The target is an AlwI family type II restriction endonuclease from Clostridium.

Target sequence: MINILNYYDKILDRNHINPSSYFEWNTYRAFNALGGFIKITPNFKIDNDGKPAGDAKPGVADIVINYDKIDLILECSLRSGISQVDYEGNSVYRHSVDLKKSSKKMCLTLFISPTIHDELYEYYADHSNVTIIPLTLSQFKKLIVSVKNKDIEEYLLTIKKNLSYDNFESYDNWKLTIDNYINDL

Starting minibinder sequence: HLSPAEKAAKHNKRRGRYYINYMQEEHPDLTAEELYALIRREGNTKKPHIAQITLEDVEFVLQ

The two are predicted to dock like this:
């Protein structure tokens, strides 16, 4: 696991040839190593050597993971600033709605990026008919380290339940709620 | 330009819809009216975001 999480630094290096596809692939590797799923489906393209060869098609989520009790979407982006809101806000929302329509399980989406624009937090908070959790790469790494030898499915269900049942005393906005939950791990 | 009361109302509406979404996914075969009746019967009405849930909110989440 530590080598997988450290590889993100190499992807973010200015000399990386294909950072977007490798970001999706490395996130896939992290969850594949965690295990506990029934099925994991990478929708990004893979070459004959097993290396990432292209981003997911525009109509599909990057990675879909089927657990016993939850269906999970992973959306990975290297976009920053307002273009992140413009390009990722509605598309991630639509993918999450499509999963909810087809799933009989609890549904959750993680949006993972090195930085998260504040308006994206507001956008996903406003689209509360689905559960989309924005995580910075730093927050995502903390999450993975914290659940390394635990059941990732039960952890994700706990986050979703807490967000839904208002188990936090202060509930001012998404960003603060997510930061507080991760810092309590 | 929202007042503190308007911000609180917006926050409670968001939290209510997250609660509806969770309840819908626990009971995926219920209609909007059945789910609303369940929420009214079993929801913690001490919490304003649950107490203020309307059938329209449930219909919005289920669309």
């Amino acid at each position: 696991m530590i080598n997988i999480l450290n590889y993100y630094d190499k992807i973010l290096d200015r000399n990386h040839i294909n950072p977007s596809s490798y970001f999706e692939w490395n996130t896939y590797r992290a969850f594949n190593a965690l295990g506990g799923f029934i099925k994991i489906t990478p929708n990004f393209k893979i070459d004959n050597d097993g290396k990432p060869a292209g981003d997911a098609k525009p109509g599909v989520a990057d990675i879909v993971i089927n657990y016993d009790k939850i269906d999970l979407i992973l959306e990975c982006s290297l976009r920053s600033g307002i273009s992140q809101v413009d390009y990722e806000g509605n598309s991630v929302y639509r993918h999450s709605v499509d999963l909810k329509k087809s799933s009989k399980k609890m549904c959750l989406t993680l949006f993972i990026s090195p930085t998260i624009h504040d308006e994206l937090y507001e956008y996903y908070a406003d689209h509360s008919n689905v559960t989309i959790i924005p995580l910075t790469l730093s927050q995502f790494k903390k999450l993975i380290v914290s659940v390394k030898n635990k059941d990732i499915e039960e952890y994700l269900l706990t986050i979703k339940k807490n967000l839904s049942y208002d188990n936090f005393e202060s509930y001012d906005n998404w960003k603060l709620t997510i930061d507080n939950y991760i810092n309590d791990l | 330009h929202l007042s503190p009361a308007e911000k609180a109302a917006k926050h409670n509406k968001r939290r209510g819809r997250y609660y509806i979404n969770y309840m819908q996914e626990e009971h995926p075969d219920l209609t909007a009216e059945e789910l609303y009746a369940l929420i009214r019967r079993e929801g913690n009405t001490k919490k304003p975001h649950i107490a203020q849930i309307t059938l329209e909110d449930v219909e919005f989440v289920l669309q």

All structures and binding effects described here are computed predictions, not measurements.

## Variant 1

Q: What does Arg14Ile/Asn21Asp/Glu25Phe do in the binder's first helix?

A: Predicted affinity is far lower, with no reliable bound structure. In the parent (the best design so far), Arg14 forms salt bridges with target Glu122 and Asp126, Glu25 pairs with target Lys160, and Asn21 hydrogen-bonds to target Lys100 and Thr131. Hydrophobic replacements cannot keep those bridges, which probably contributes.

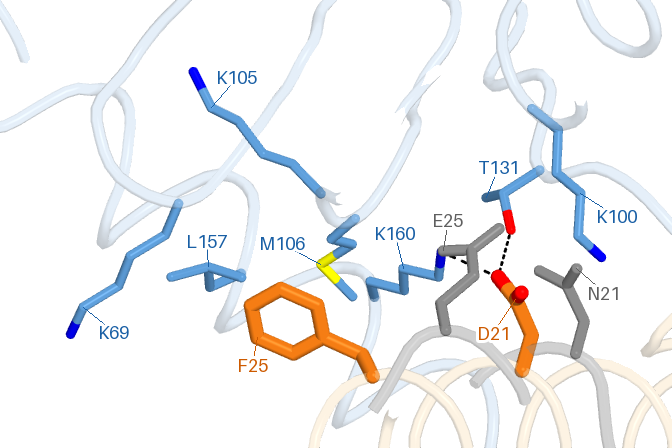
Glu25Phe and Asn21Asp near target Lys100, Met106, Thr131 and Lys160, with old side chains gray, new ones orange and target residues blue. Each close-up shows one of several predicted models, with close polar atoms joined by dashes; the text follows the consensus of the predictions, so the two can differ.

## Variant 2

Q: How does His11Lys/Tyr22Phe, in the same helix, fare?

A: It is a poorer predicted binder. The parent's His11 touches target Tyr171 and Asp172, while its Tyr22 lies against a patch including target Met106 and Tyr165. The variant's placement is uncertain, and neither mutation can be singled out.

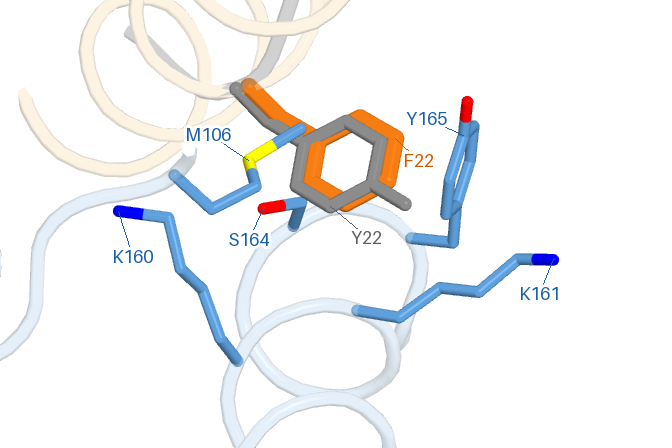
Tyr22Phe with target Met106, Lys160 and Tyr165.

## Variant 3

Q: What about Lys10Arg/Asn21Lys/Gln24His, also in helix 1?

A: Predicted affinity is much lower, and no convincing complex emerges. Binder Lys10 only grazes the target, but Asn21 and Gln24 both hydrogen-bond to target Lys100. A lysine at 21 may repel that partner.

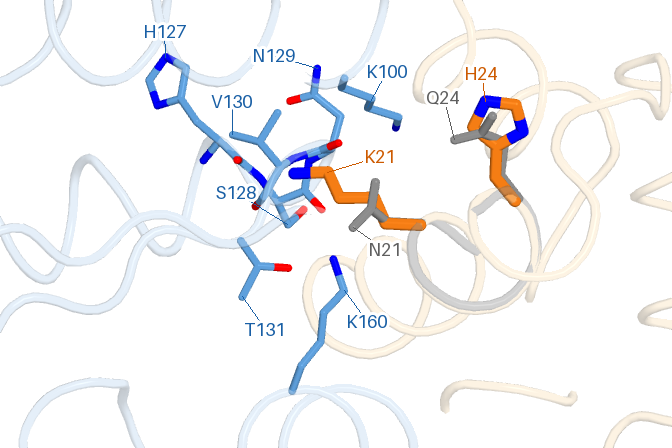
Asn21Lys and Gln24His overlaid on the parent's pose, near target Lys100, Asn129 and Thr131.

## Variant 4

Q: What happens with Arg15Gln alone?

A: Predicted affinity is higher, and this becomes the parent. Arg15's salt bridge with target Asp166 gives way to a hydrogen bond to that residue's backbone. Gln15 keeps contact with target Tyr171 and adds Phe168, suggesting that a shorter, neutral side chain suits this aromatic patch.

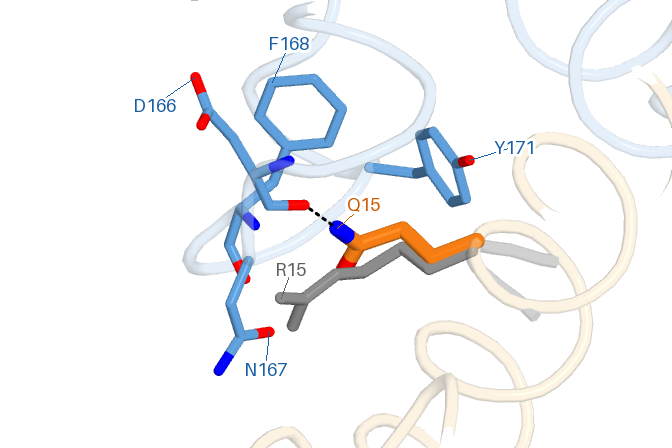
Arg15Gln with target Asp166, Phe168 and Tyr171.

## Variant 5

Q: How does Arg17Gly/Glu26Arg in helix 1 compare?

A: It is a far poorer predicted binder, with no dependable placement. Binder Arg17 normally rests on target Ser128, and binder Glu26 on target Met106. Glycine removes a side chain and may loosen the helix, while the new arginine adds positive charge near target lysines.

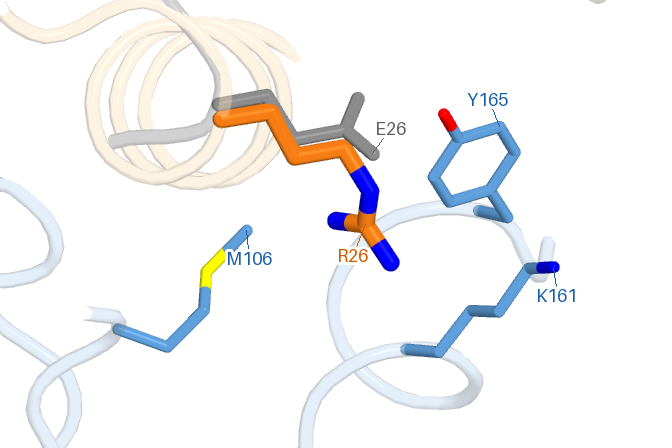
Glu26Arg overlaid on the parent's pose, near target Met106, Lys161 and Tyr165.

## Variant 6

Q: What follows from Tyr19Phe/Glu25Ser/Val61Leu, spanning helices 1 and 4?

A: Predicted affinity is far lower, and the binding mode is unclear. The parent's Tyr19 and Val61 touch target Tyr165 and Asn129, respectively. Its Glu25 bonds to target Lys160 and the Cys107 backbone. Serine lacks glutamate's charge and reach, making it a plausible but unproven cause.

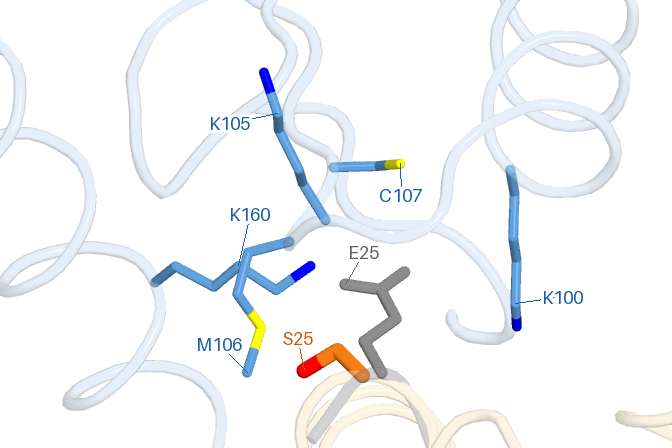
Glu25Ser overlaid on the parent's pose, near target Met106, Cys107 and Lys160.

## Variant 7

Q: What does Gln15Gly/Tyr18Met do midway along helix 1?

A: It gives a better predicted binder, and both mutations are kept. The binder shifts, and Gly15 only brushes target Phe168. Whereas Tyr18 lies against target Ser128, Thr131 and Trp174, Met18 meets target Ser164, Asn167, Phe168 and Tyr171. Binder Arg14 gains a hydrogen bond to the target's Tyr171 backbone, though some contacts elsewhere are lost. Glycine may clear room for flexible methionine to reach the aromatic rings, but their effects cannot be separated.

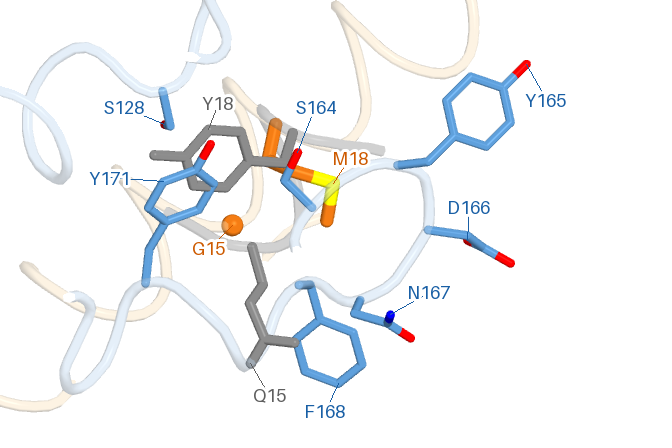
Tyr18Met and Gln15Gly with target Ser164, Phe168 and Tyr171.

## Variant 8

Q: How does Met18Leu play out?

A: Predicted affinity is much lower. Leu18 touches target Ser128, Ser164 and Tyr171 but misses Asn167 and Phe168. Binder Arg14 and Arg17 also lose hydrogen bonds to the target backbone. Both side chains are hydrophobic, so methionine's longer, unbranched shape may be what matters.

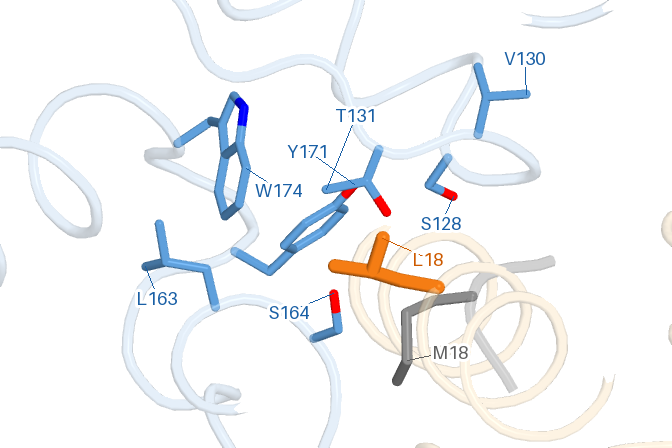
Met18Leu with target Ser128, Ser164 and Tyr171.

## Variant 9

Q: And Arg17Tyr, one position earlier?

A: This is a much poorer predicted binder, without a trustworthy pose. The parent's Arg17 hydrogen-bonds to the backbone of target Asp126 and lies along Ser128 and Asn129. A rigid ring probably cannot follow that polar surface as arginine does.

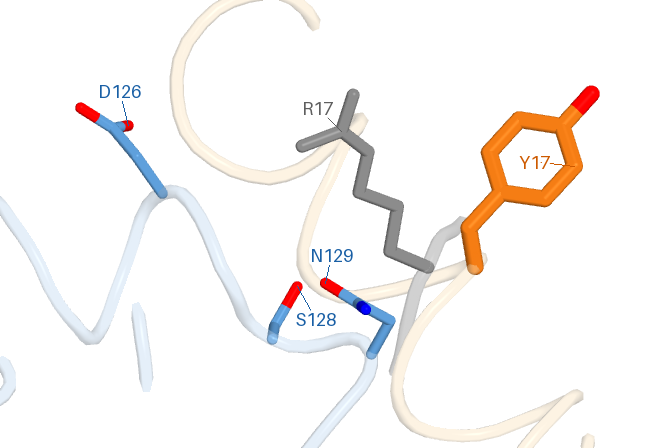
Arg17Tyr overlaid on the parent's pose, near target Asp126, Ser128 and Asn129.

## Variant 10

Q: What is the effect of Arg14His?

A: Predicted affinity is far lower, and the complex is uncertain. Binder Arg14 bridges target Glu122 and Asp126 and hydrogen-bonds to the backbones of Glu122 and Tyr171. Histidine, shorter and mostly neutral, seems unable to serve this acidic site.

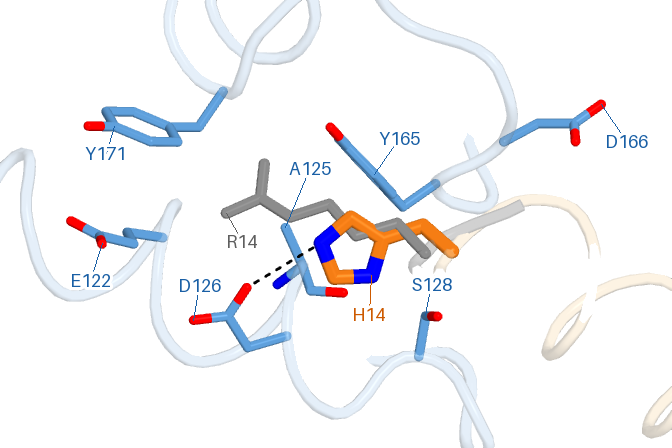
Arg14His with target Glu122, Asp126 and Tyr171.

## Variant 11

Q: How does His11Lys/Tyr36Phe/Val61Ala, spread over three helices, fare?

A: Predicted affinity is higher, and all three carry forward. His11 touches target Phe168 and hydrogen-bonds to Asp172, whereas Lys11 forms salt bridges with target Glu169 and Asp172. Binder position 36 has no lasting target contact either way, and 61 stays against target Asn129. The new charge pairs are the likeliest explanation, although His11Lys is not isolated here and was also part of variant 2, a poorer predicted binder.

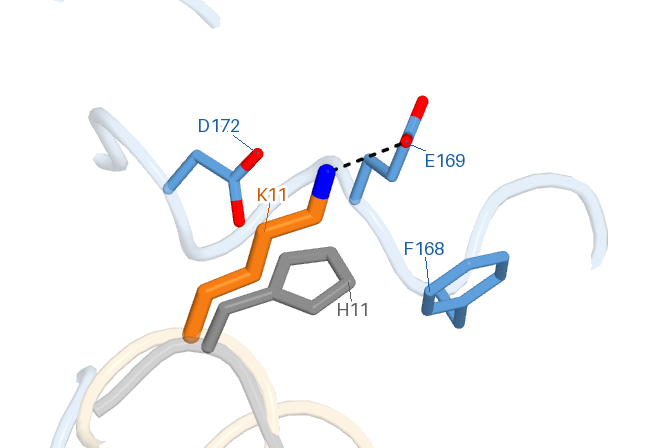
His11Lys with target Phe168, Glu169 and Asp172.

## Variant 12

Q: What comes of Arg14Tyr/Met18Gly/Glu25Leu along helix 1?

A: The result is a far poorer predicted binder that cannot be placed reliably. It gives up the charges that pair with target Glu122, Asp126 and Lys160, plus the side chain covering target Phe168 and Tyr171. Any of these losses could contribute.

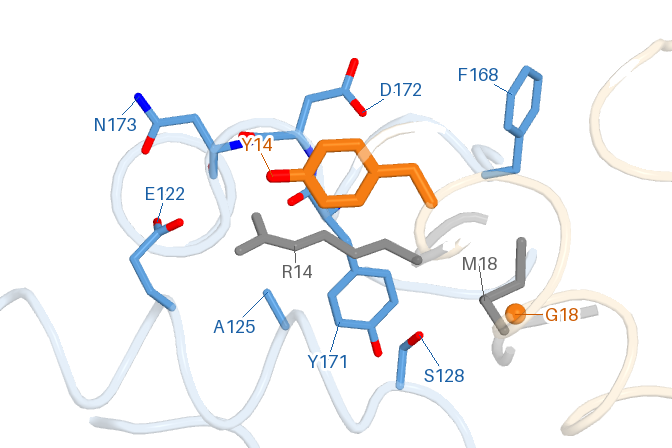
Arg14Tyr and Met18Gly overlaid on the parent's pose, near target Glu122, Phe168 and Tyr171.

## Variant 13

Q: What does Tyr22Phe do by itself?

A: Predicted affinity is much lower. The ring leaves target Tyr165 for Met106, Lys160, Lys161 and Ser164. The binder shifts, and its Lys11 loses the salt bridge to target Asp172. Tyrosine's hydroxyl may help set the binder's position, though no modelled hydrogen bond explains how.

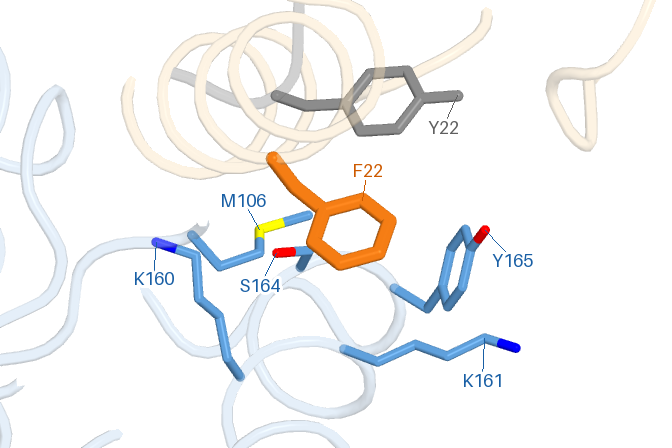
Tyr22Phe with target Met106, Lys160, Ser164 and Tyr165.

## Variant 14

Q: What about Gln63Trp at the binder's C-terminus?

A: Predicted affinity is about the same, so the parent stays. Trp63 keeps a main-chain hydrogen bond to target Lys101, and both bonds to and leans on target Arg94. Extra contacts at a potentially mobile chain end may be worth little.

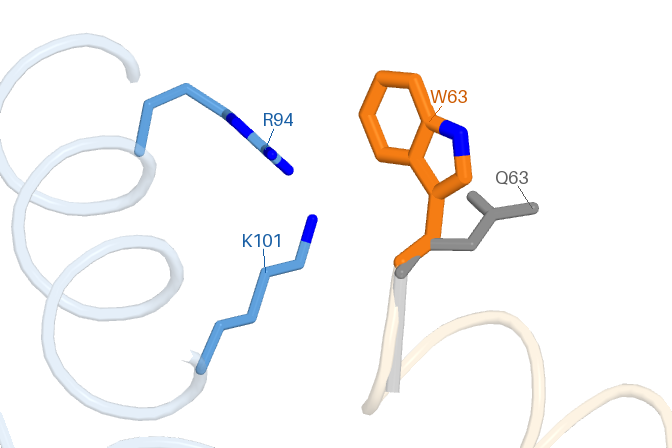
Gln63Trp with target Arg94 and Lys101.

## Variant 15

Q: How does Gln63Phe compare with the parent?

A: It is a far poorer predicted binder. Phe63 makes no stable target contact, binder Lys10 loses its salt bridge to target Glu122, and binder Asn21 separates from target Tyr165. Since tryptophan is tolerated, bulk alone is an unlikely cause, and the distant losses remain unexplained.

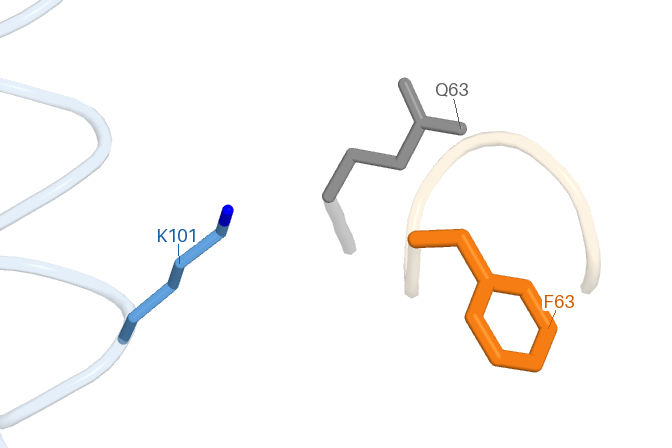
Gln63Phe with target Lys101.

## What this target wants

Variant 11 is the best design, with far higher predicted affinity than the start. Altogether it carries His11Lys/Arg15Gly/Tyr18Met/Tyr36Phe/Val61Ala.

Final sequence: HLSPAEKAAKKNKRGGRMYINYMQEEHPDLTAEELFALIRREGNTKKPHIAQITLEDVEFALQ

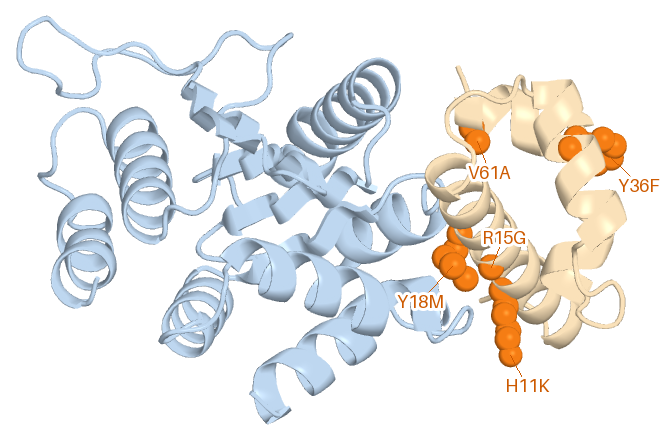
The final complex, with the target pale blue, the binder pale orange and side chains that differ from the start as orange spheres.

The predictions favor an interface carried by binder helix 1. Its early turns need long, positive side chains: Lys11 for target Glu169 and Asp172, Arg14 for target Glu122 and Asp126, and Arg17 for the neighboring backbone. In the middle, they favor flexible Met18 against target Phe168 and Tyr171, accompanied by a small, neutral residue at 15.

Farther along, the favored binder keeps Tyr22 against target Tyr165, polar Asn21 and Gln24 for target Lys100, and acidic Glu25 for target Lys160, though those last three were only changed in combinations.

The predictions argue against rings at binder positions 14 and 17, leucine at 18, and phenylalanine at 22 or 63. Even conservative mutations can be costly in these models when they alter a side chain's reach or shift the helix on the target.